Mutating a nanobody against bacteriophage lambda head decoration protein D

The target is bacteriophage lambda head decoration protein D: MPVLYETRRAGDFVLSEANGNLSRESIVIDSGVHLPGTVLGKVTATGKFVALAPAATDGSQTAAAVLRARADATDGDVNAVGYVRLAEVRADLLVWPAGIADEDKTEALQALAGAFLVAR

The starting nanobody, numbered sequentially along its chain: QVQLQESGGGLVQAGGSLRLSCAASGRTSSIYNMGWFRQAPGKEREFVAAIYRRSGITYDADSVKGRFAISRDNAKNTVYLQMNSLKPEDTAVYYCAASLYSASPENEEFYAYWGQGTQVTVSS

Structure prediction before any mutation:
């Protein structure tokens, strides 16, 4: 198992969030293994979340959440928690697709900031 | 649960080209990215290139950027490594690998499935 999986803890990227559950939502992850801090897009047709996929056309190209805890959906969909609004996060702890263009990263951060989820 | 089979290796002169293929079988729906690594004699295995199966985003090692291109055919569960402008330094066993993780495709520790490898030899 990768050592990096063992060192990331749930919510380690969060600098601040709103009271109660205002910043968090229950979400469904549809495939893959994802680390805390993964920037997620939402597939419009299913309402399920996947790692941000710039150049997709199914909705997952638009950043919609940041994953709180490791999620393993390799044996089917899993329930998880995502930060979707009203939070400050460490930009250096967000997890992106390797090779993502700077412009796409900027667009993703702007989309999150529109819901007051701000990377610092 | 995932089996990987490389093909396309061989002997080529410097400046030439080769195309490697890697066919995945078994439980391929769980694969998030696929990559190529290589190992020259006496050296540690190193990352070459990777592709995210869903988005098609690619990520190449600096040593091969501009010369190698990874691509995919999801209908065939196959990835390809087009290798151009080959140099003797590119001589290595090339391994196909598959990861279930969305993160860090350059880190071989995230890859659970590996092919047997295919030899590429670039002569001067």
């Amino acid at each position: 198992m990768p050592v990096l999986y063992e060192t990331r803890r749930a919510g380690d990227f969060v600098l601040s969030e709103a009271n109660g559950n205002l910043s968090r939502e229950s979400i469904v992850i549809d495939s893959g293994v994802h680390l805390p801090g993964t920037v997620l897009g939402k597939v419009t047709a299913t309402g399920k979340f996947v790692a941000l996929a710039p150049a997709a056309t199914d909705g997952s190209q638009t950043a919609a959440a940041v994953l709180r805890a490791r999620a393993d959906a390799t044996d089917g969909d899993v329930n998880a928690v995502g930060y979707v609004r009203l939070a400050e996060v460490r930009a250096d702890l967000l997890v992106w697709p390797a090779g993502i263009a700077d412009e796409d990263k900027t667009e993703a951060l702007q989309a999150l900031a529109g819901a007051f989820l701000v990377a610092r | 649960q995932v089996q990987l089979q490389e093909s396309g290796g061989g002997l080529v002169q410097a400046g030439g080209s080769l195309r490697l293929s890697c066919a995945a079988s078994g439980r391929t729906s769980s694969i998030y990215n696929m990559g190529w690594f290589r190992q020259a004699p006496g050296k540690e295995r190193e990352f070459v290139a990777a592709i995210y199966r869903r988005s098609g985003i690619t990520y190449d090692a600096d040593s091969v950027k501009g010369r190698f291109a990874i691509s995919r055919d999801n209908a065939k569960n196959t990835v390809y490594l087009q290798m151009n402008s080959l140099k003797p330094e590119d001589t290595a066993v090339y391994y196909c690998a598959a990861s279930l993780y969305s993160a860090s495709p350059e880190n071989e520790e995230f890859y659970a499935y590996w092919g047997q490898g295919t030899q590429v030899t670039v002569s001067s």

Every structure and outcome here comes from computational prediction and assessment of the binding interface, and none has been measured.

Design 1. In terms of binding the target, E109D presumably leaves the nanobody on par with the starting design, which remains our reference, the best design so far. The glutamate in CDR3 only grazes target M1, while the shorter aspartate rests against target P2. The charge is the same and one peripheral contact replaces another, which may be why so little changes.

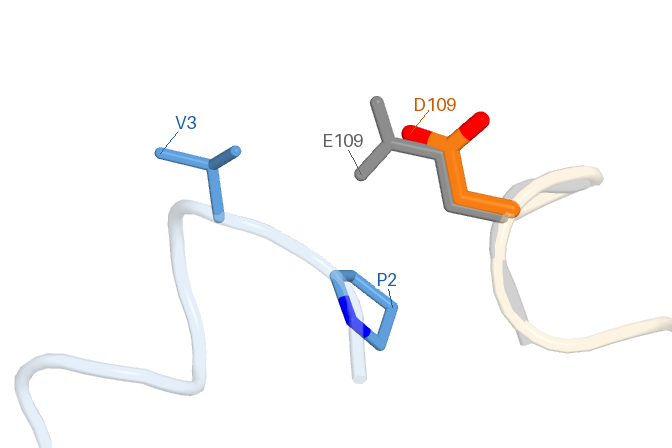
E109D near target P2 and V3, with the old side chain in gray, the new one in orange and target residues in blue. These views use one predicted model apiece and draw its polar contacts as dashes; the text goes by what most predictions agree on, which may be fewer bonds.

Design 2. The S102I variant is predicted to associate far less readily than the reference, and is dropped. S102 in CDR3 makes a backbone-to-backbone hydrogen bond with target V33, and both touches and hydrogen-bonds to target H34. With isoleucine, the nanobody cannot be placed reliably on the target. A branched hydrocarbon with no hydroxyl probably fits poorly where the two backbones come so close.

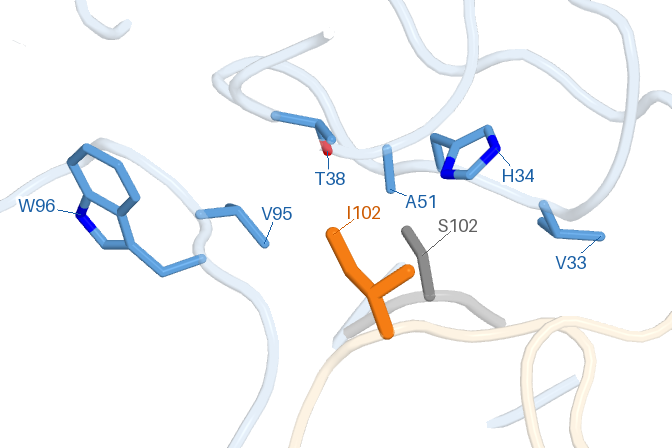
S102I with target V33, H34, T38, A51, V95 and W96.

Design 3. Variant Y52L behaves in the prediction as a severely compromised binder, so the tyrosine stays. In the reference, this CDR2 ring lies against target P97 and A98 and hydrogen-bonds to the A98 backbone. The variant gives no trustworthy complex to inspect, but leucine lacks both the hydroxyl and the flat aromatic face that sits well on proline, and either loss could matter.

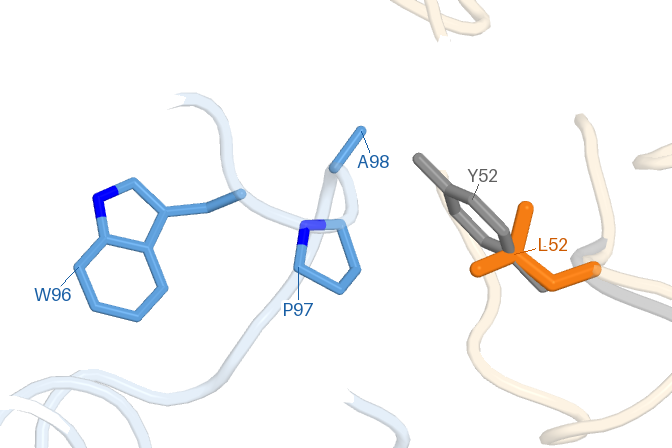
Y52L laid onto the reference pose, beside target W96, P97 and A98.

Design 4. With I57S and Y101L together, the modelled complex weakens sharply, and neither is kept. I57 in CDR2 covers target P54, P97 and G99, while Y101 in CDR3 lies against target V33 and L35 and hydrogen-bonds to R70. No convincing binding mode remains. Serine gives up nonpolar surface and leucine gives up a ring and a hydroxyl, but this design cannot separate their effects.

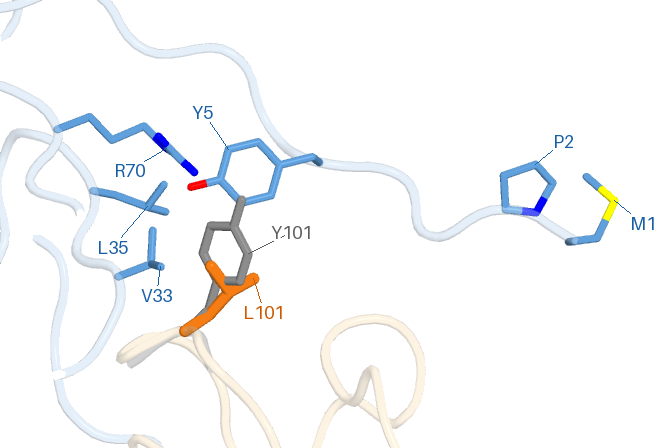
Y101L with target residues including V33, L35 and R70.

Design 5. Against the target, N107K makes for a better predicted binder, and this becomes the reference. The asparagine in CDR3 has no consistent contact with the target, and the lysine only just reaches target L4. Its longer side chain can offer a little hydrocarbon to a leucine, but so faint a contact does not really explain the gain.

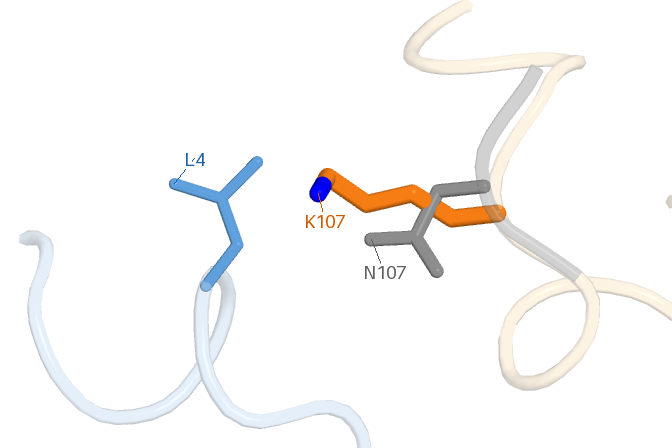
N107K beside target L4.

Design 6. The S55D mutation is predicted to be about neutral for binding, and the reference keeps its serine. S55 in CDR2 touches target A53. Aspartate retains that contact, extends to target A55 and A56, and hydrogen-bonds to the A55 backbone, as a short carboxylate often does with a loop. Binder I57 also reaches target A55, but binder S102 no longer nestles against target H34. Gains in one loop may be offset in another.

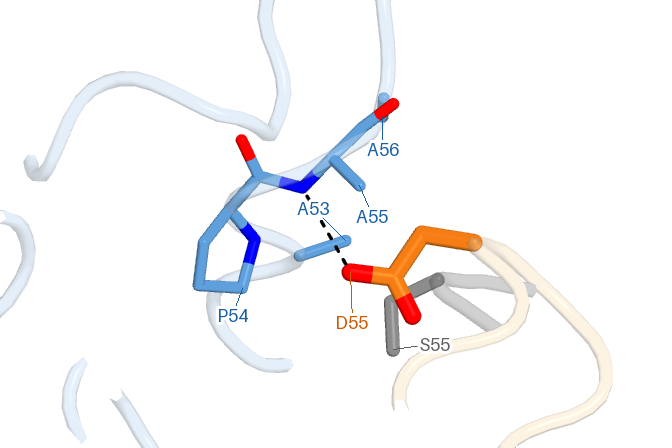
S55D alongside target A53, P54, A55 and A56.

Design 7. For binding the target, A103M presumably makes the nanobody inferior to the reference, so the alanine is retained. Either side chain at this CDR3 position contacts target L35, and the difference shows in the neighbours. Binder Y101 and F110 both lose contact with that leucine, and Y101 also loses its hydrogen bond to target R70. Binder S102 gains a hydrogen bond to the target V33 backbone, apparently too little compensation. The longer methionine seems to crowd the surrounding rings away.

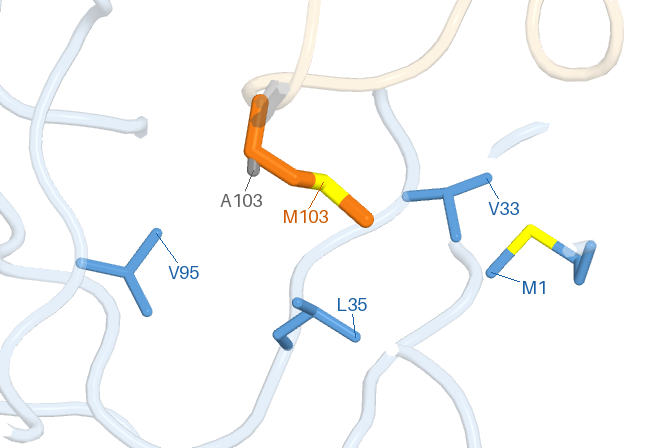
A103M with target M1, V33, L35 and V95.

Design 8. The Y101V variant is expected to associate much less readily than the reference, and is set aside. The tyrosine spans a mixed patch on the target, meeting nonpolar V33 and L35 and hydrogen-bonding to R70. With valine, the binding geometry becomes uncertain. Hydrophobicity alone seems insufficient here, since valine has neither the reach of the ring nor its polar tip.

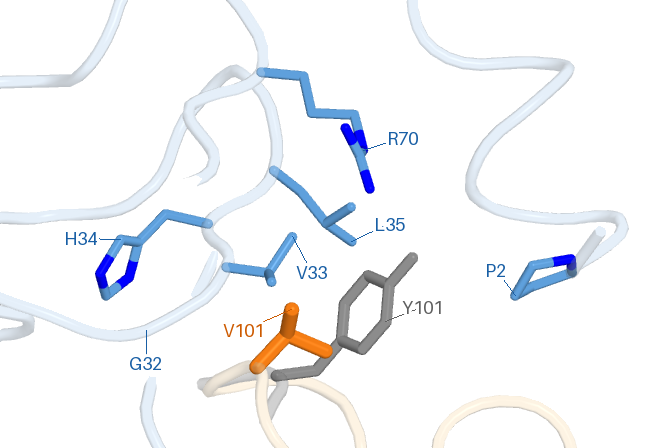
Y101V laid onto the reference pose, near target V33, H34, L35 and R70.

Design 9. Variant Y101E is modelled as a badly compromised binder, and the reference stands. Glutamate could in principle pair with target R70, the tyrosine's hydrogen-bond partner, but no dependable complex emerges. It would also put a charge beside target V33 and L35. Taken with valine, this suggests that the site wants the ring and the polar group together.

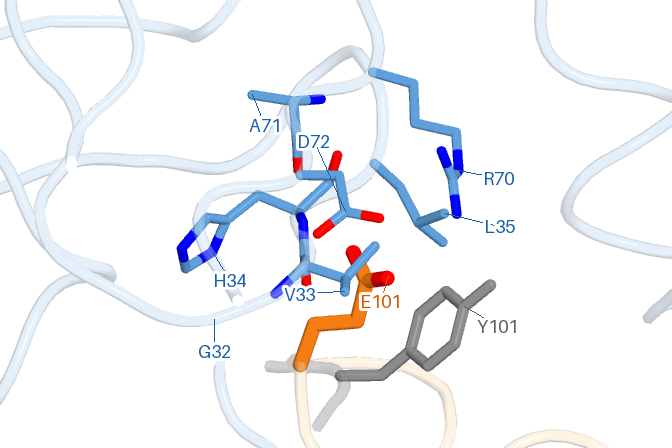
Y101E laid onto the reference pose, near target V33, L35, R70 and D72.

Design 10. Owing to Y52L, now made on the N107K background, the predicted complex again weakens greatly, and the mutation is discarded. The ring that meets target P97 and A98 is gone, along with its hydrogen bond, and the nanobody finds no well-defined position. Whatever binder K107 contributes, it does not appear to cover this loss in CDR2.

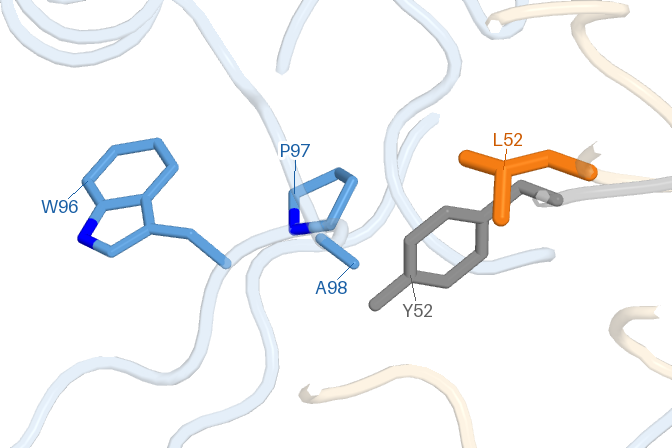
Y52L next to target W96, P97 and A98.

Design 11. The F110G mutation is predicted to hurt binding severely, and is not carried forward. F110 in CDR3 leans on target P2 and L35, whereas the glycine variant cannot be positioned with any certainty. Glycine removes the whole side chain and frees the backbone, so the cost may lie in the shape of CDR3 as much as in the direct contacts.

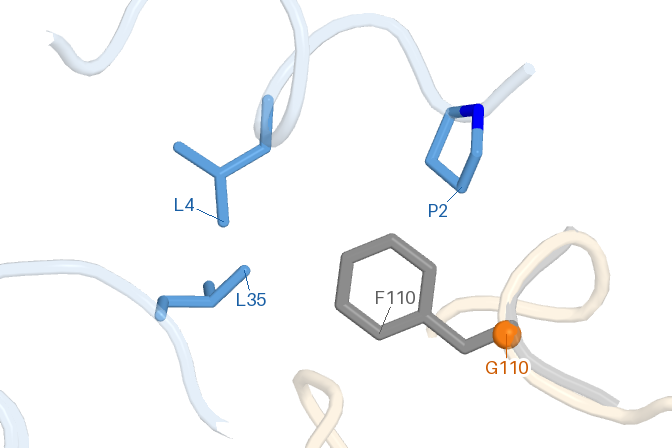
F110G laid onto the reference pose, with target P2, L4 and L35.

Design 12. Against the target, I31V makes for a better binder in the prediction, and joins N107K in the reference. Neither isoleucine nor valine at this CDR1 position touches the target consistently, so the contacts offer no explanation. Trimming a methyl group might let the loop settle differently, but that is conjecture.

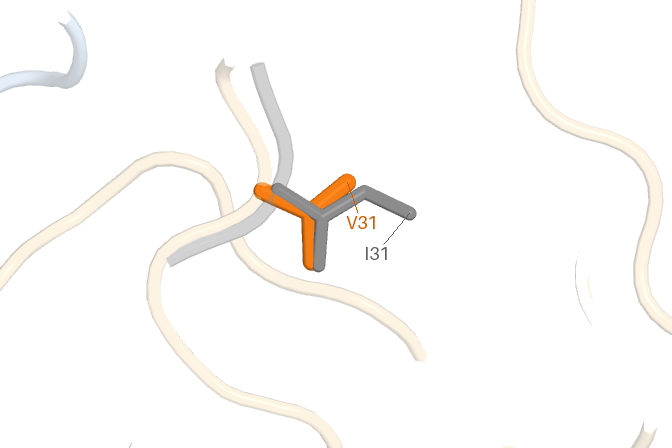
I31V, with no target residue close enough to be drawn.

Design 13. In binding terms, R54W presumably makes the nanobody far inferior to the reference, which keeps its arginine. R54 in CDR2 lies along target V50 and A53 and forms a salt bridge with target D58. The tryptophan variant has no reliable bound arrangement. Its ring offers plenty of nonpolar surface, but it is rigid and uncharged, so the missing ion pair is a likely cause.

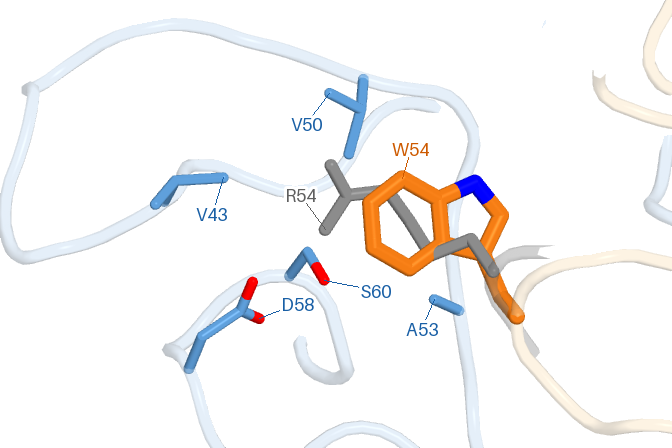
R54W with target V43, V50, A53, D58 and S60.

Design 14. The variant carrying S55D and F110Y is predicted to associate more readily than the reference, and replaces it with both mutations kept. Binder D55 preserves the serine's contact with target A53, adds target A55 and hydrogen-bonds to its backbone. Binder Y110 only brushes target L35, where the phenylalanine sat more firmly, so a ring here may matter more than that particular contact. Elsewhere, binder S30 gains a hydrogen bond to the target G32 backbone, and binder S102 loses its close fit against target H34. Binder Y52 leaves target A98 to touch A53 and hydrogen-bond to the backbone of target L52. S55D alone was about neutral, but that was before I31V, and F110Y has not been tried alone, so neither can take sole credit.

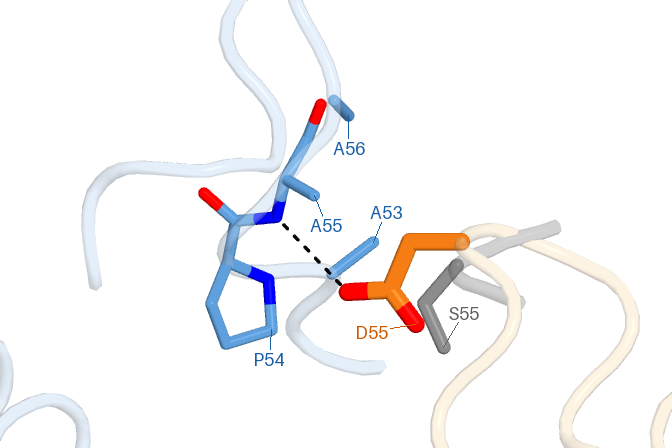
S55D beside target A53, P54, A55 and A56.

Design 15. Variant R54Q behaves computationally as a heavily compromised binder, and is rejected. In the current reference, the arginine hydrogen-bonds to target S60 as well as pairing with D58 and lying over V50 and A53. Glutamine can still donate hydrogen bonds, yet no credible complex is found. It is shorter and neutral, which suggests that polarity cannot stand in for reach and charge.

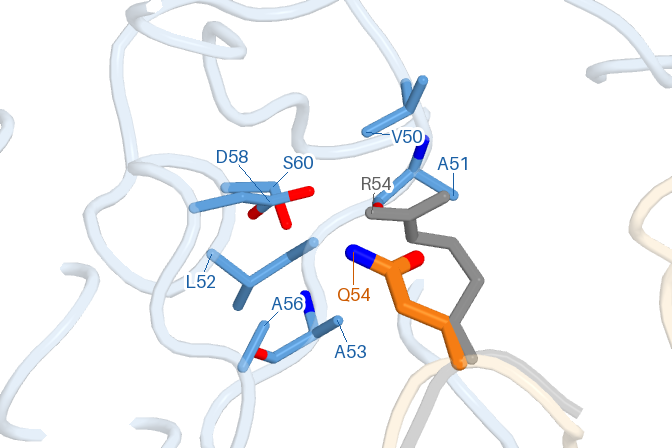
R54Q laid onto the reference pose, near target V50, A53, D58 and S60.

Design 16. Owing to R54Y, the modelled complex weakens drastically, and the reference is unchanged. Tyrosine might have covered target V50 and A53 and offered its hydroxyl to D58 or S60, but the nanobody's placement is unresolved. As with tryptophan, an aromatic ring appears to be a poor substitute for a flexible, positively charged side chain.

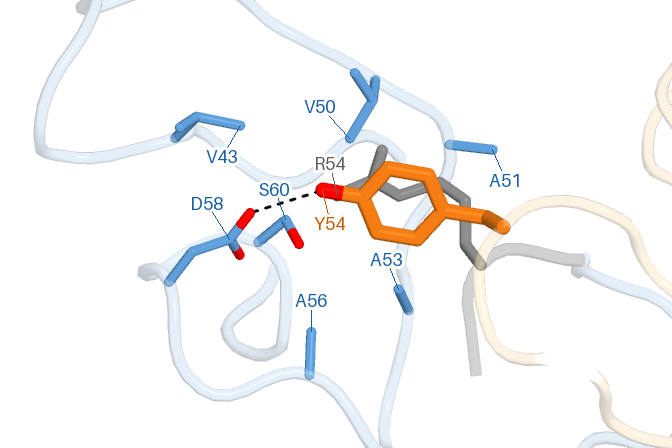
R54Y with target residues including V50, A53, D58 and S60.

Design 17. Against the target, R54E makes for a far worse predicted binder, so the arginine stays. The mutation reverses the charge facing target D58, and again there is no dependable structure to read. Repulsion is plausible, but the neutral replacements also fare very badly. The simplest inference is that all of them suffer from losing the arginine's salt bridge and fit.

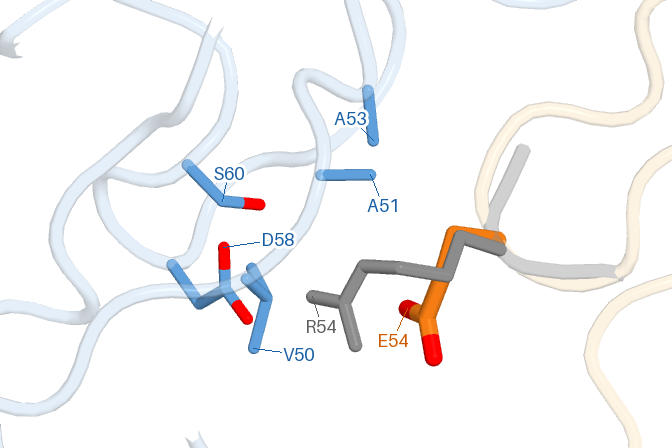
R54E laid onto the reference pose, with target V50, A51, A53, D58 and S60.

Design 18. The S29Q mutation is computed to be roughly neutral for binding, and is not adopted. Serine at this CDR1 position makes only glancing contact with target S31, and glutamine does the same. The position seems to lie at the rim of the interface, where a longer polar side chain has room but gains nothing.

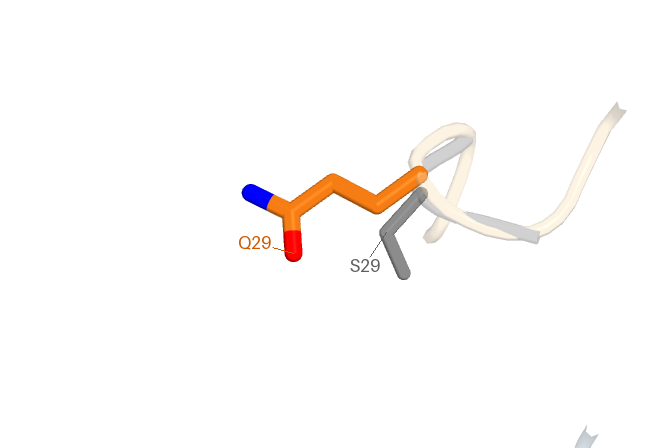
S29Q, with no target residue near enough to be shown.

The best design overall is design 14, which carries I31V, S55D, N107K and F110Y. It is predicted to bind far better than the starting nanobody, and its interface is modelled with confidence.

Its sequence is: QVQLQESGGGLVQAGGSLRLSCAASGRTSSVYNMGWFRQAPGKEREFVAAIYRRDGITYDADSVKGRFAISRDNAKNTVYLQMNSLKPEDTAVYYCAASLYSASPEKEEYYAYWGQGTQVTVSS

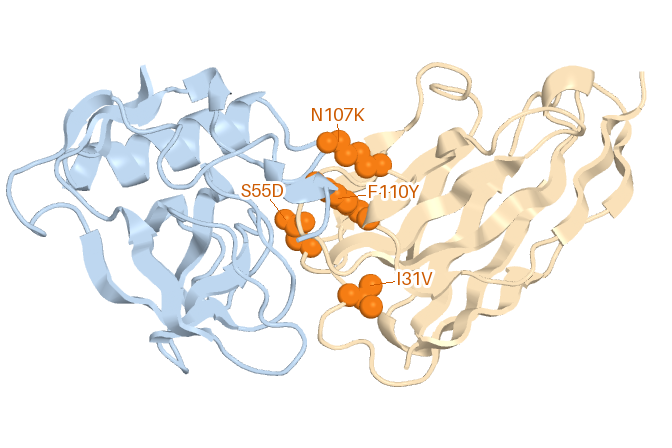
The whole final complex, with the target in pale blue, the binder in pale orange and the side chains changed by I31V, S55D, N107K and F110Y as orange spheres.

The predictions favor a binder that holds the target's V33 to L35 stretch with CDR3 and the loops around target A53 and P97 with CDR2. In CDR3, L100 and S102 pair with the target V33 backbone, and a small polar residue at binder position 102 suits target H34. Position 101 favors tyrosine, with a ring for target V33 and L35 and a hydroxyl for R70. Nearby on the binder, position 103 does better small and position 110 aromatic.

In CDR2, the clearest preference is for arginine at 54, facing target D58, along with tyrosine at 52 against target P97. An aspartate at binder position 55 can engage the target A55 backbone, although its predicted benefit appears only in combination. Binder S30, Y32, I57, Y59 and P105 complete the interface, but none is mutated alone, so their preferences remain open.

The predictions argue against removing the positive charge at binder position 54, replacing the rings at 52, 101 or 110 with nonaromatic residues, or adding hydrophobic bulk at 102 and 103. They favor keeping that core and making modest changes around it, such as V31 and K107, where computed binding can improve with little or no direct contact.